# Side chains at a nanobody interface

The target is a nucleotidyltransferase substrate binding protein like protein from Bacillota, or possibly one domain of it.

Target sequence: MVDAGVVQQKLQQLERYLRQLEKHKNAKALELEQDLDLAWIVEHGLQLSIQVVLDIGTHILAEEGITVDEYSDIFGELAKLGVLPEKFARDISGMAGFRNILVHEYGKVDMEKVADIMKNHLDDFRQFARYVIKYIGWSF

Starting nanobody: QLQLVESGGGLVQAGGSLRLSCTASGSTVRMGWFRQGPGKEREFVAYINVYSGRTYYADSVKGRFTISRDNAKNTLYLQMNSLKSEDTAVYYCAAGSPDDPDETVWGKGTRVTVSS

The predicted pose of the binder on its target:
């Protein structure tokens, strides 16, 4: 059984991270390259936000008796369960790969990619949250 | 468009049993039963995930109700045993489709009345 309390706590955590990231929504790649403090805030905030998404996804799959070999498989399995629409799952599937770059390859992070995510893709996290809320609302 | 048709409701004595059925006209990813008692809000009863096969129950029905699905017939069942007067409600079948899983499709409902 999915623990709605645990999922809701993680979603509240995600929203807190997103509010902080939105303060820097319009940061340009050059600013991120030149301002180490700003880059740290944005990169760490994105890493934490992606980790919450992956943790929620893994939790849901585990409660459904599903294990995955790779973090990148989480979104496809969530689509098969009916948690996410199939197109949305494909659209955000790169999130796991980007999280790995943030964690393991700090000096190789593409600041144009970071700026694009900040400007154009923060709502993907909220849309994920909306689908998850709908899913757990069935069970509780 | 996905359509759900419930059947099996009726009048039953307390302690008795009923089986509800719900046939879906198309593919589903999630299916469940909800109920609405007199003067109450609609509440969750039971759910099955079509892909994983996992089942979930509201605490009020756990141990008394069993949800199941016949994949070949695209039909959802709710076996209700040890019925109580508190189980009196209109029971609704609900489903999500693969393309729009956050949109819930509802059946018309089937009435269950438990008498003493």
């Amino acid at each position: 059984m999915v623990d709605a309390g645990v999922v809701q706590q993680k979603l509240q955590q995600l929203e807190r991270y997103l509010r902080q990231l939105e303060k820097h929504k319009n940061a340009k790649a050059l600013e991120l390259e030149q301002d180490l403090d700003l880059a740290w805030i944005v990169e760490h905030g994105l890493q934490l936000s992606i980790q919450v998404v992956l943790d929620i996804g893994t939790h849901i799959l585990a409660e459904e008796g599903i294990t995955v070999d790779e973090y990148s498989d989480i979104f496809g399995e969530l689509a098969k369960l009916g948690v996410l629409p199939e197109k949305f799952a494909r659209d955000i599937s790169g999130m796991a790969g980007f999280r790995n770059i943030l964690v393991h390859e700090y000096g190789k992070v593409d600041m144009e990619k970071v700026a694009d995510i900040m400007k154009n893709h923060l709502d993907d996290f909220r849309q994920f949250a909306r689908y998850v809320i709908k899913y757990i609302g069935w069970s509780f | 468009q996905l359509q759900l048709v419930e059947s099996g409701g009726g009048l039953v004595q307390a302690g008795g049993s009923l089986r509800l059925s719900c046939t879906a006209s198309g593919s589903t990813v999630r299916m469940g039963w909800f109920r609405q008692g007199p003067g109450k809000e609609r509440e969750f009863v039971a759910y099955i995930n079509v892909y994983s096969g996992r089942t979930y129950y509201a605490d009020s029905v756990k141990g008394r109700f069993t949800i199941s699905r016949d994949n070949a017939k695209n039909t959802l069942y709710l076996q209700m045993n040890s019925l109580k007067s508190e189980d009196t409600a209109v029971y609704y079948c609900a489903a999500g489709s693969p393309d729009d899983p956050d949109e819930t499709v509802w059946g018309k409902g089937t009435r269950v009345t438990v008498s003493s």

The site is mostly helical and includes the target's acidic E63 and E64, a stretch from E77 to P85, and a largely aromatic patch of Y131, K134, Y135 and W138. Numbering is sequential along each chain, with no antibody scheme applied.

All structures and binding effects here are inferred by computation, not observed. Each variant mutates the baseline, the best nanobody so far.

## 1. S52->M/T104->Y

S52->M/T104->Y ranks far worse than the start. S52 hydrogen-bonds to target E64, and T104 to target W138. The larger replacements may crowd these spots, but the variant has no reliable modelled placement, and neither mutation can be blamed alone.

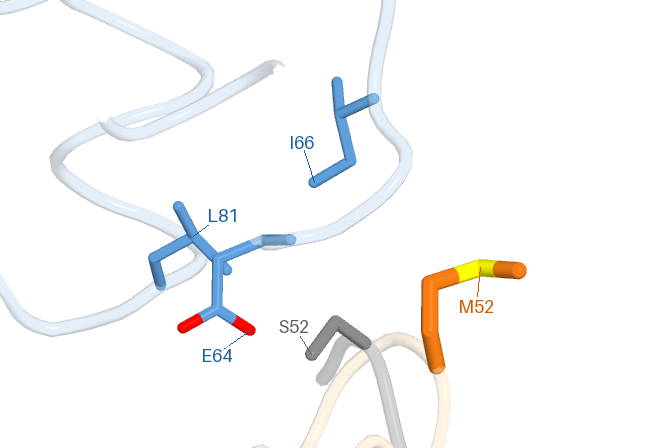
S52->M overlaid on the baseline pose, with the old side chain gray, the new one orange and target E64, I66 and L81 blue. Dashes in these pictures mark polar contacts in a single prediction; a bond that most other predictions lack is treated as absent in the text.

## 2. N49->S/T104->D

N49->S/T104->D is predicted to weaken binding. N49 hydrogen-bonds to the backbone of target L81, which serine may be too short to reach, while aspartate would put a charge beside target W138. The new contacts are uncertain.

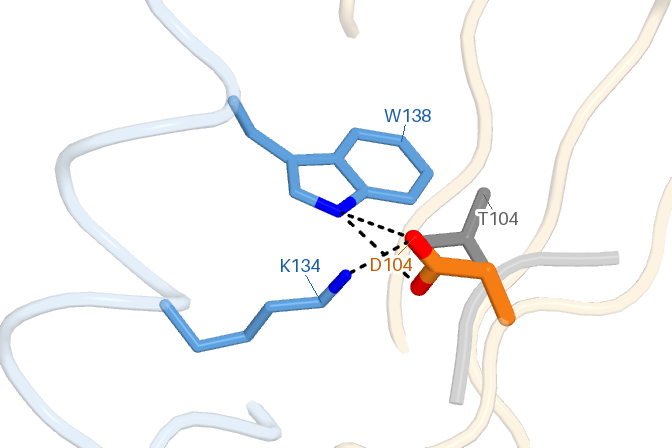
T104->D beside target K134 and W138.

## 3. R30->E

With R30->E, the modelled interaction gets much weaker. Arginine lies against target Y135 and W138, and aromatic faces generally suit its flat, positive tip. Glutamate, shorter and negative, probably cannot substitute, and no convincing complex emerges.

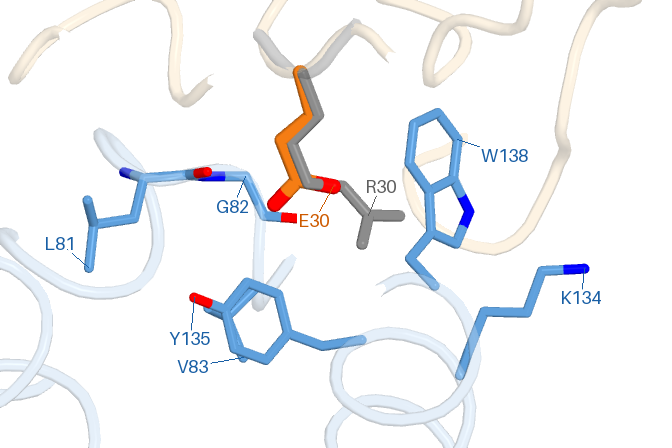
R30->E overlaid on the baseline pose near target K134, Y135 and W138.

## 4. Y51->A

Y51->A scores below the baseline. The tyrosine rests on target I66, K80 and L81 and hydrogen-bonds to E77. The variant's placement is unresolved, but a methyl group is unlikely to replace either ring or hydroxyl.

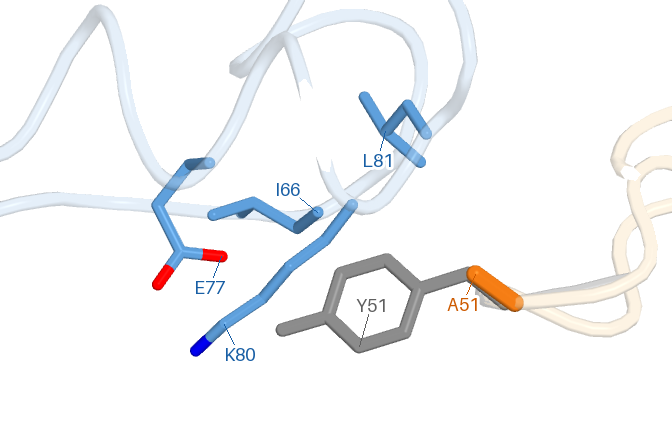
Y51->A among target I66, E77, K80 and L81.

## 5. N49->S/A94->G

N49->S/A94->G is less likely to bind, by the model. It shortens side chains that touch target L81 and W138, respectively, and leaves the pose in doubt. A second setback with N49->S casts suspicion on serine, though neither variant isolates it.

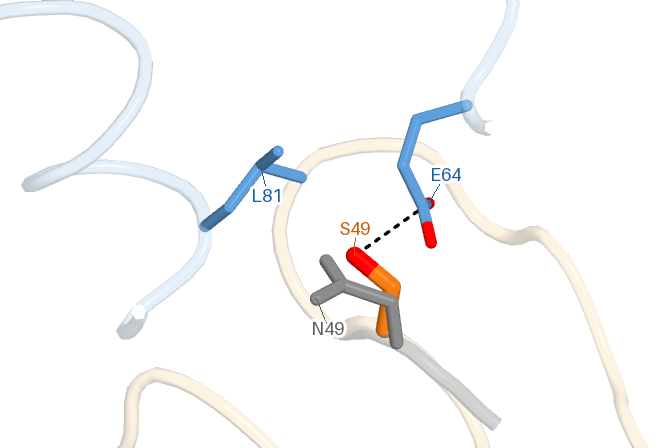
N49->S near target E64 and L81.

## 6. N49->R

N49->R ranks far worse. Compact asparagine fits against target L81 and bonds to its backbone. Arginine may be too long for that space, although no dependable structure confirms this.

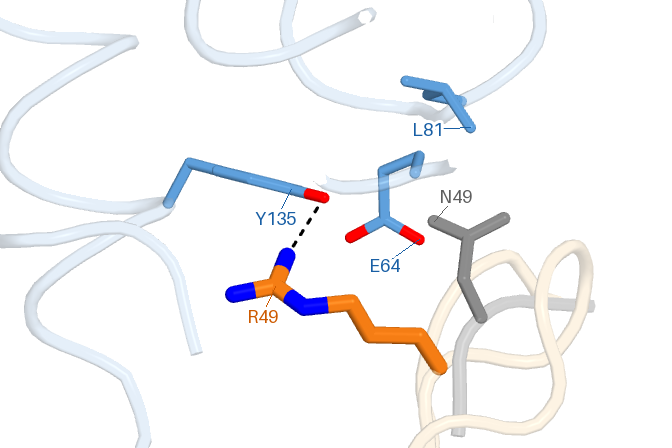
N49->R with target E64, L81 and Y135.

## 7. R54->K/P101->S

R54->K/P101->S scores far below the baseline. R54 hydrogen-bonds to the backbone of target E63 and leans on E64, while P101 sits against target G82, L84 and P85. Altered bonding geometry, lost nonpolar packing or both could explain why the model cannot settle on a pose.

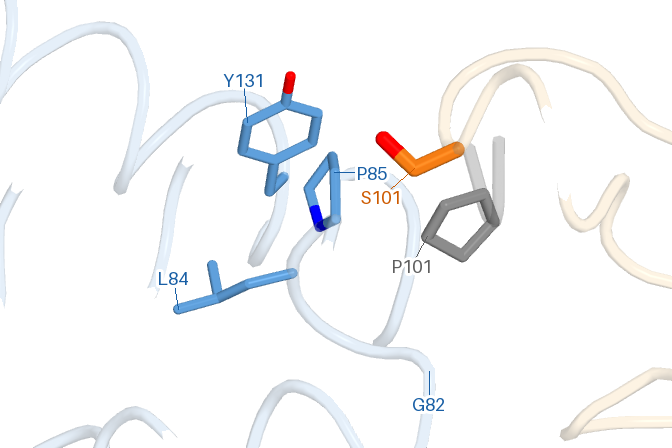
P101->S overlaid on the baseline pose by target G82, L84, P85 and Y131.

## 8. R30->W

R30->W is predicted to weaken binding greatly. Arginine's packing against target Y135 and W138 gives way to an undefined interface. Since glutamate also fares badly, arginine's flexible reach or positive charge may matter more than bulk.

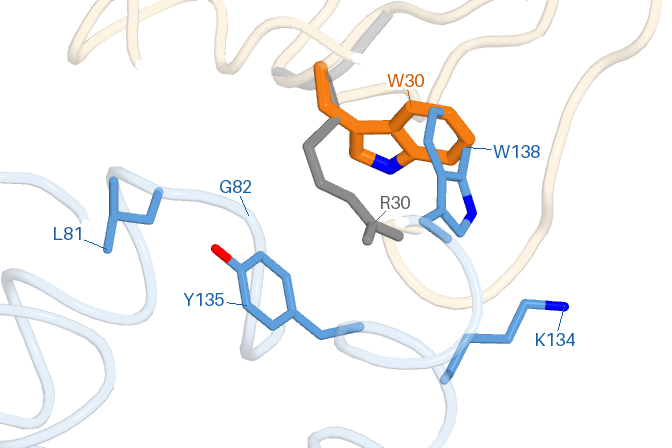
R30->W overlaid on the baseline pose near target K134, Y135 and W138.

## 9. S52->D

The modelled interaction gets much weaker with S52->D. Serine can donate a hydrogen bond to target E64, whereas aspartate would probably repel it. The variant cannot be placed reliably, and the start remains the baseline.

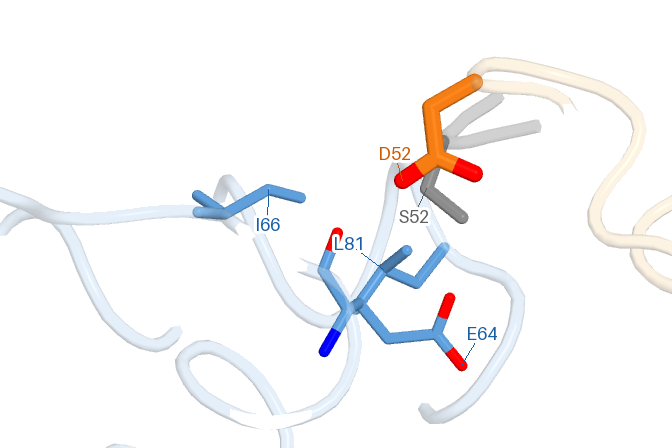
S52->D overlaid on the baseline pose beside target E64, I66 and L81.

## 10. T104->N

T104->N scores above the baseline and is carried forward. Asparagine still touches target W138 but lacks threonine's hydrogen bond to it. Meanwhile, nanobody D102 trades a backbone hydrogen bond to target K134 for a salt bridge, so the benefit may be indirect.

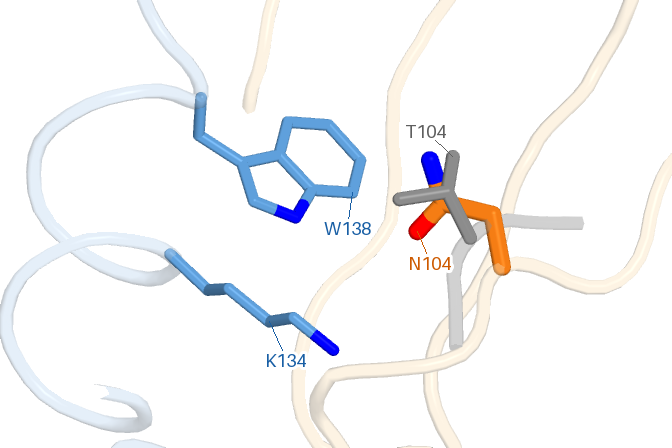
T104->N next to target K134 and W138.

## 11. V29->H/D99->I

V29->H/D99->I is predicted to strengthen binding, and both mutations are kept. H29 retains valine's contact with target G82 and adds L81. D99 sits near the like-charged target E86, whereas I99 lies against target V83, L84 and P85.

Less repulsion and more packing plausibly help, but the credit cannot be divided. The pose also shifts, bringing nanobody R30 and Y47 onto target F140 and taking nanobody F34 and Y47 off target W138.

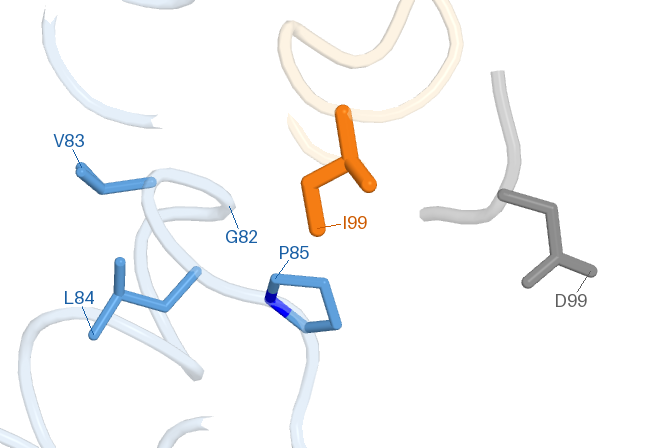
D99->I by target G82, V83, L84 and P85, with the old binder overlaid on the new pose.

## 12. Y51->E/Y56->F

By the model, Y51->E/Y56->F is far less likely to bind. Glutamate replaces a well-packed tyrosine bonded to target E77 with a charge that may repel it. Phenylalanine lacks the hydroxyl through which Y56 can bond to target E64. With no trustworthy pose, either could be responsible.

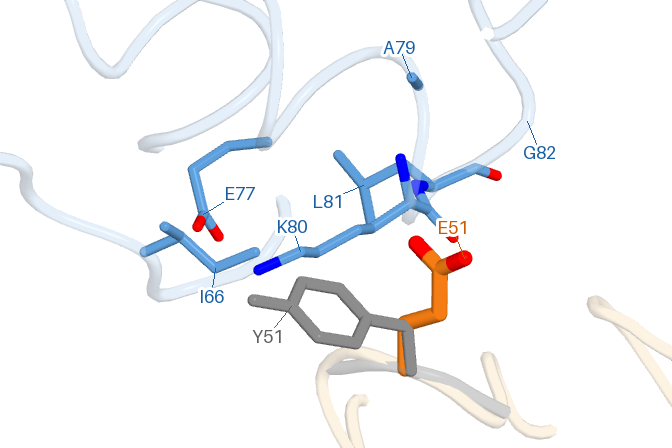
Y51->E overlaid on the baseline pose among target I66, E77, K80 and L81.

## 13. G96->D

G96->D ranks better and becomes the baseline. Glycine only grazes target W138 and F140, whereas aspartate forms a salt bridge with target K134. The pose shifts, and nanobody R30 now bonds to the backbone of target Y135. R30 also approaches target K134, a repulsion that the new negative charge may soften.

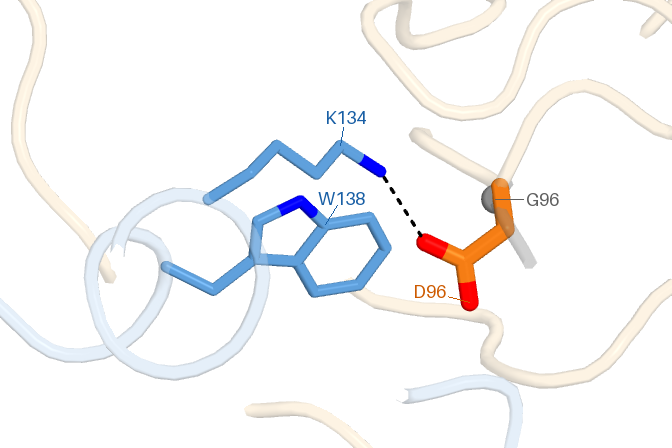
G96->D by target K134 and W138, with the old binder overlaid on the new pose.

## 14. D96->Y

D96->Y scores far below the baseline. Tyrosine contacts target K134, Y135 and W138 and bonds to the Y135 backbone, but forfeits the salt bridge. Nanobody F44 also loses target W138, and nanobody Y56 its bond to target E63. The added packing apparently cannot repay these losses.

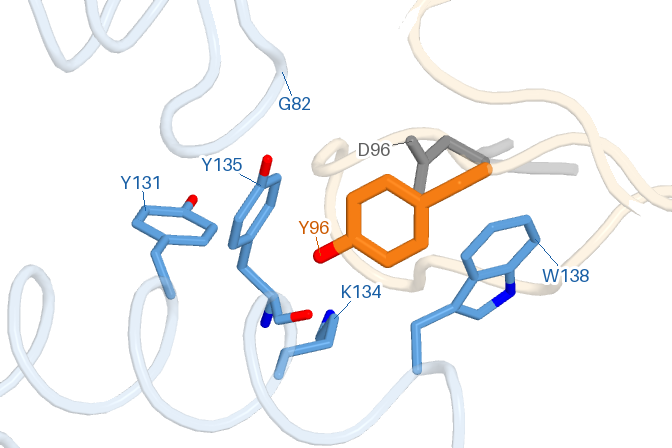
D96->Y among target Y131, K134, Y135 and W138.

## 15. S52->E

S52->E is predicted to weaken binding sharply. Serine touches and hydrogen-bonds to target E64, while glutamate yields no credible arrangement. As with aspartate, repulsion is plausible, and the methionine variant suggests that size may matter too.

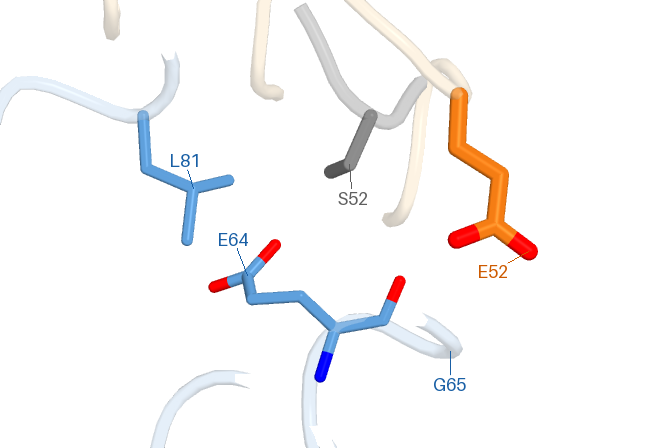
S52->E overlaid on the baseline pose near target E64, G65 and L81.

## 16. H29->Y/A94->I

H29->Y/A94->I ranks worse and is set aside. Position 29 still meets target L81 and G82, position 94 still meets target W138, and nanobody D96 gains contact with that tryptophan. The contacts do not explain the decline.

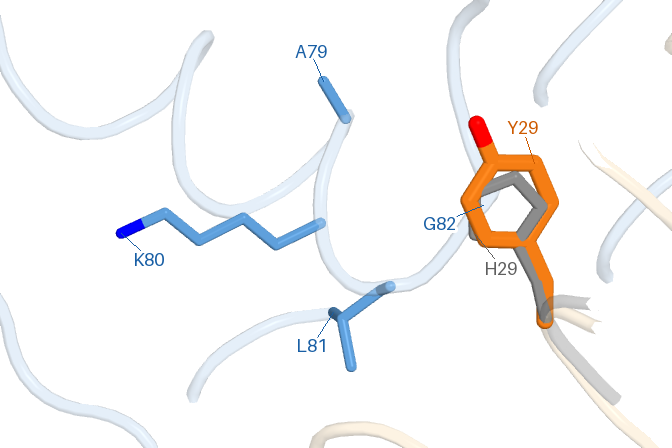
H29->Y near target A79, K80, L81 and G82.

## The best design and what the target wants

The best design carries V29->H/G96->D/D99->I/T104->N and ranks far better than the start, with a confidently predicted interface.

Final sequence: QLQLVESGGGLVQAGGSLRLSCTASGSTHRMGWFRQGPGKEREFVAYINVYSGRTYYADSVKGRFTISRDNAKNTLYLQMNSLKSEDTAVYYCAADSPIDPDENVWGKGTRVTVSS

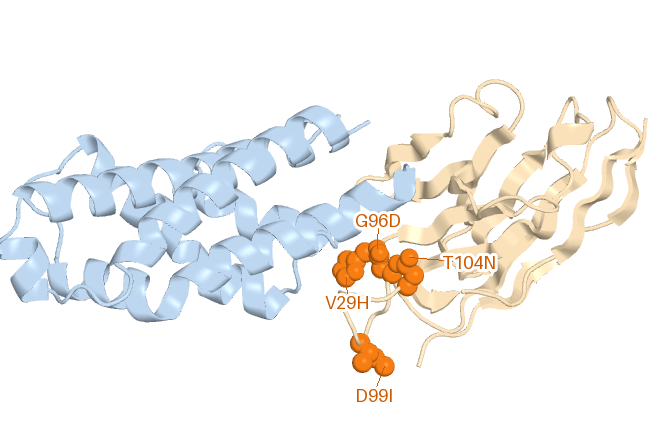
The final complex, with the target pale blue, the binder pale orange and side chains that differ from the start as orange spheres.

Around target E63, E64, E77 and L81, the predictions favor hydrogen-bond donors that fit closely: the nanobody's compact N49, small S52 and aromatic Y51. R54 and Y56 join this network, though neither is mutated alone.

At the aromatic patch, they favor nanobody R30 against target Y135 and W138, and D96 paired with target K134. Nanobody F34, F44, Y47 and A94 surround that tryptophan in the final model, where N104 hydrogen-bonds to target K134 and W138.

Near target L81 to P85, they favor keeping nanobody P101 and combining H29 with an uncharged I99. I99 is not among the final contacts, so any benefit may come from removing aspartate.

The predictions argue against acids at nanobody positions 30 and 52, arginine at 49, trimming away the ring at 51, and exchanging the charged residues at 30 or 96 for bulky aromatics.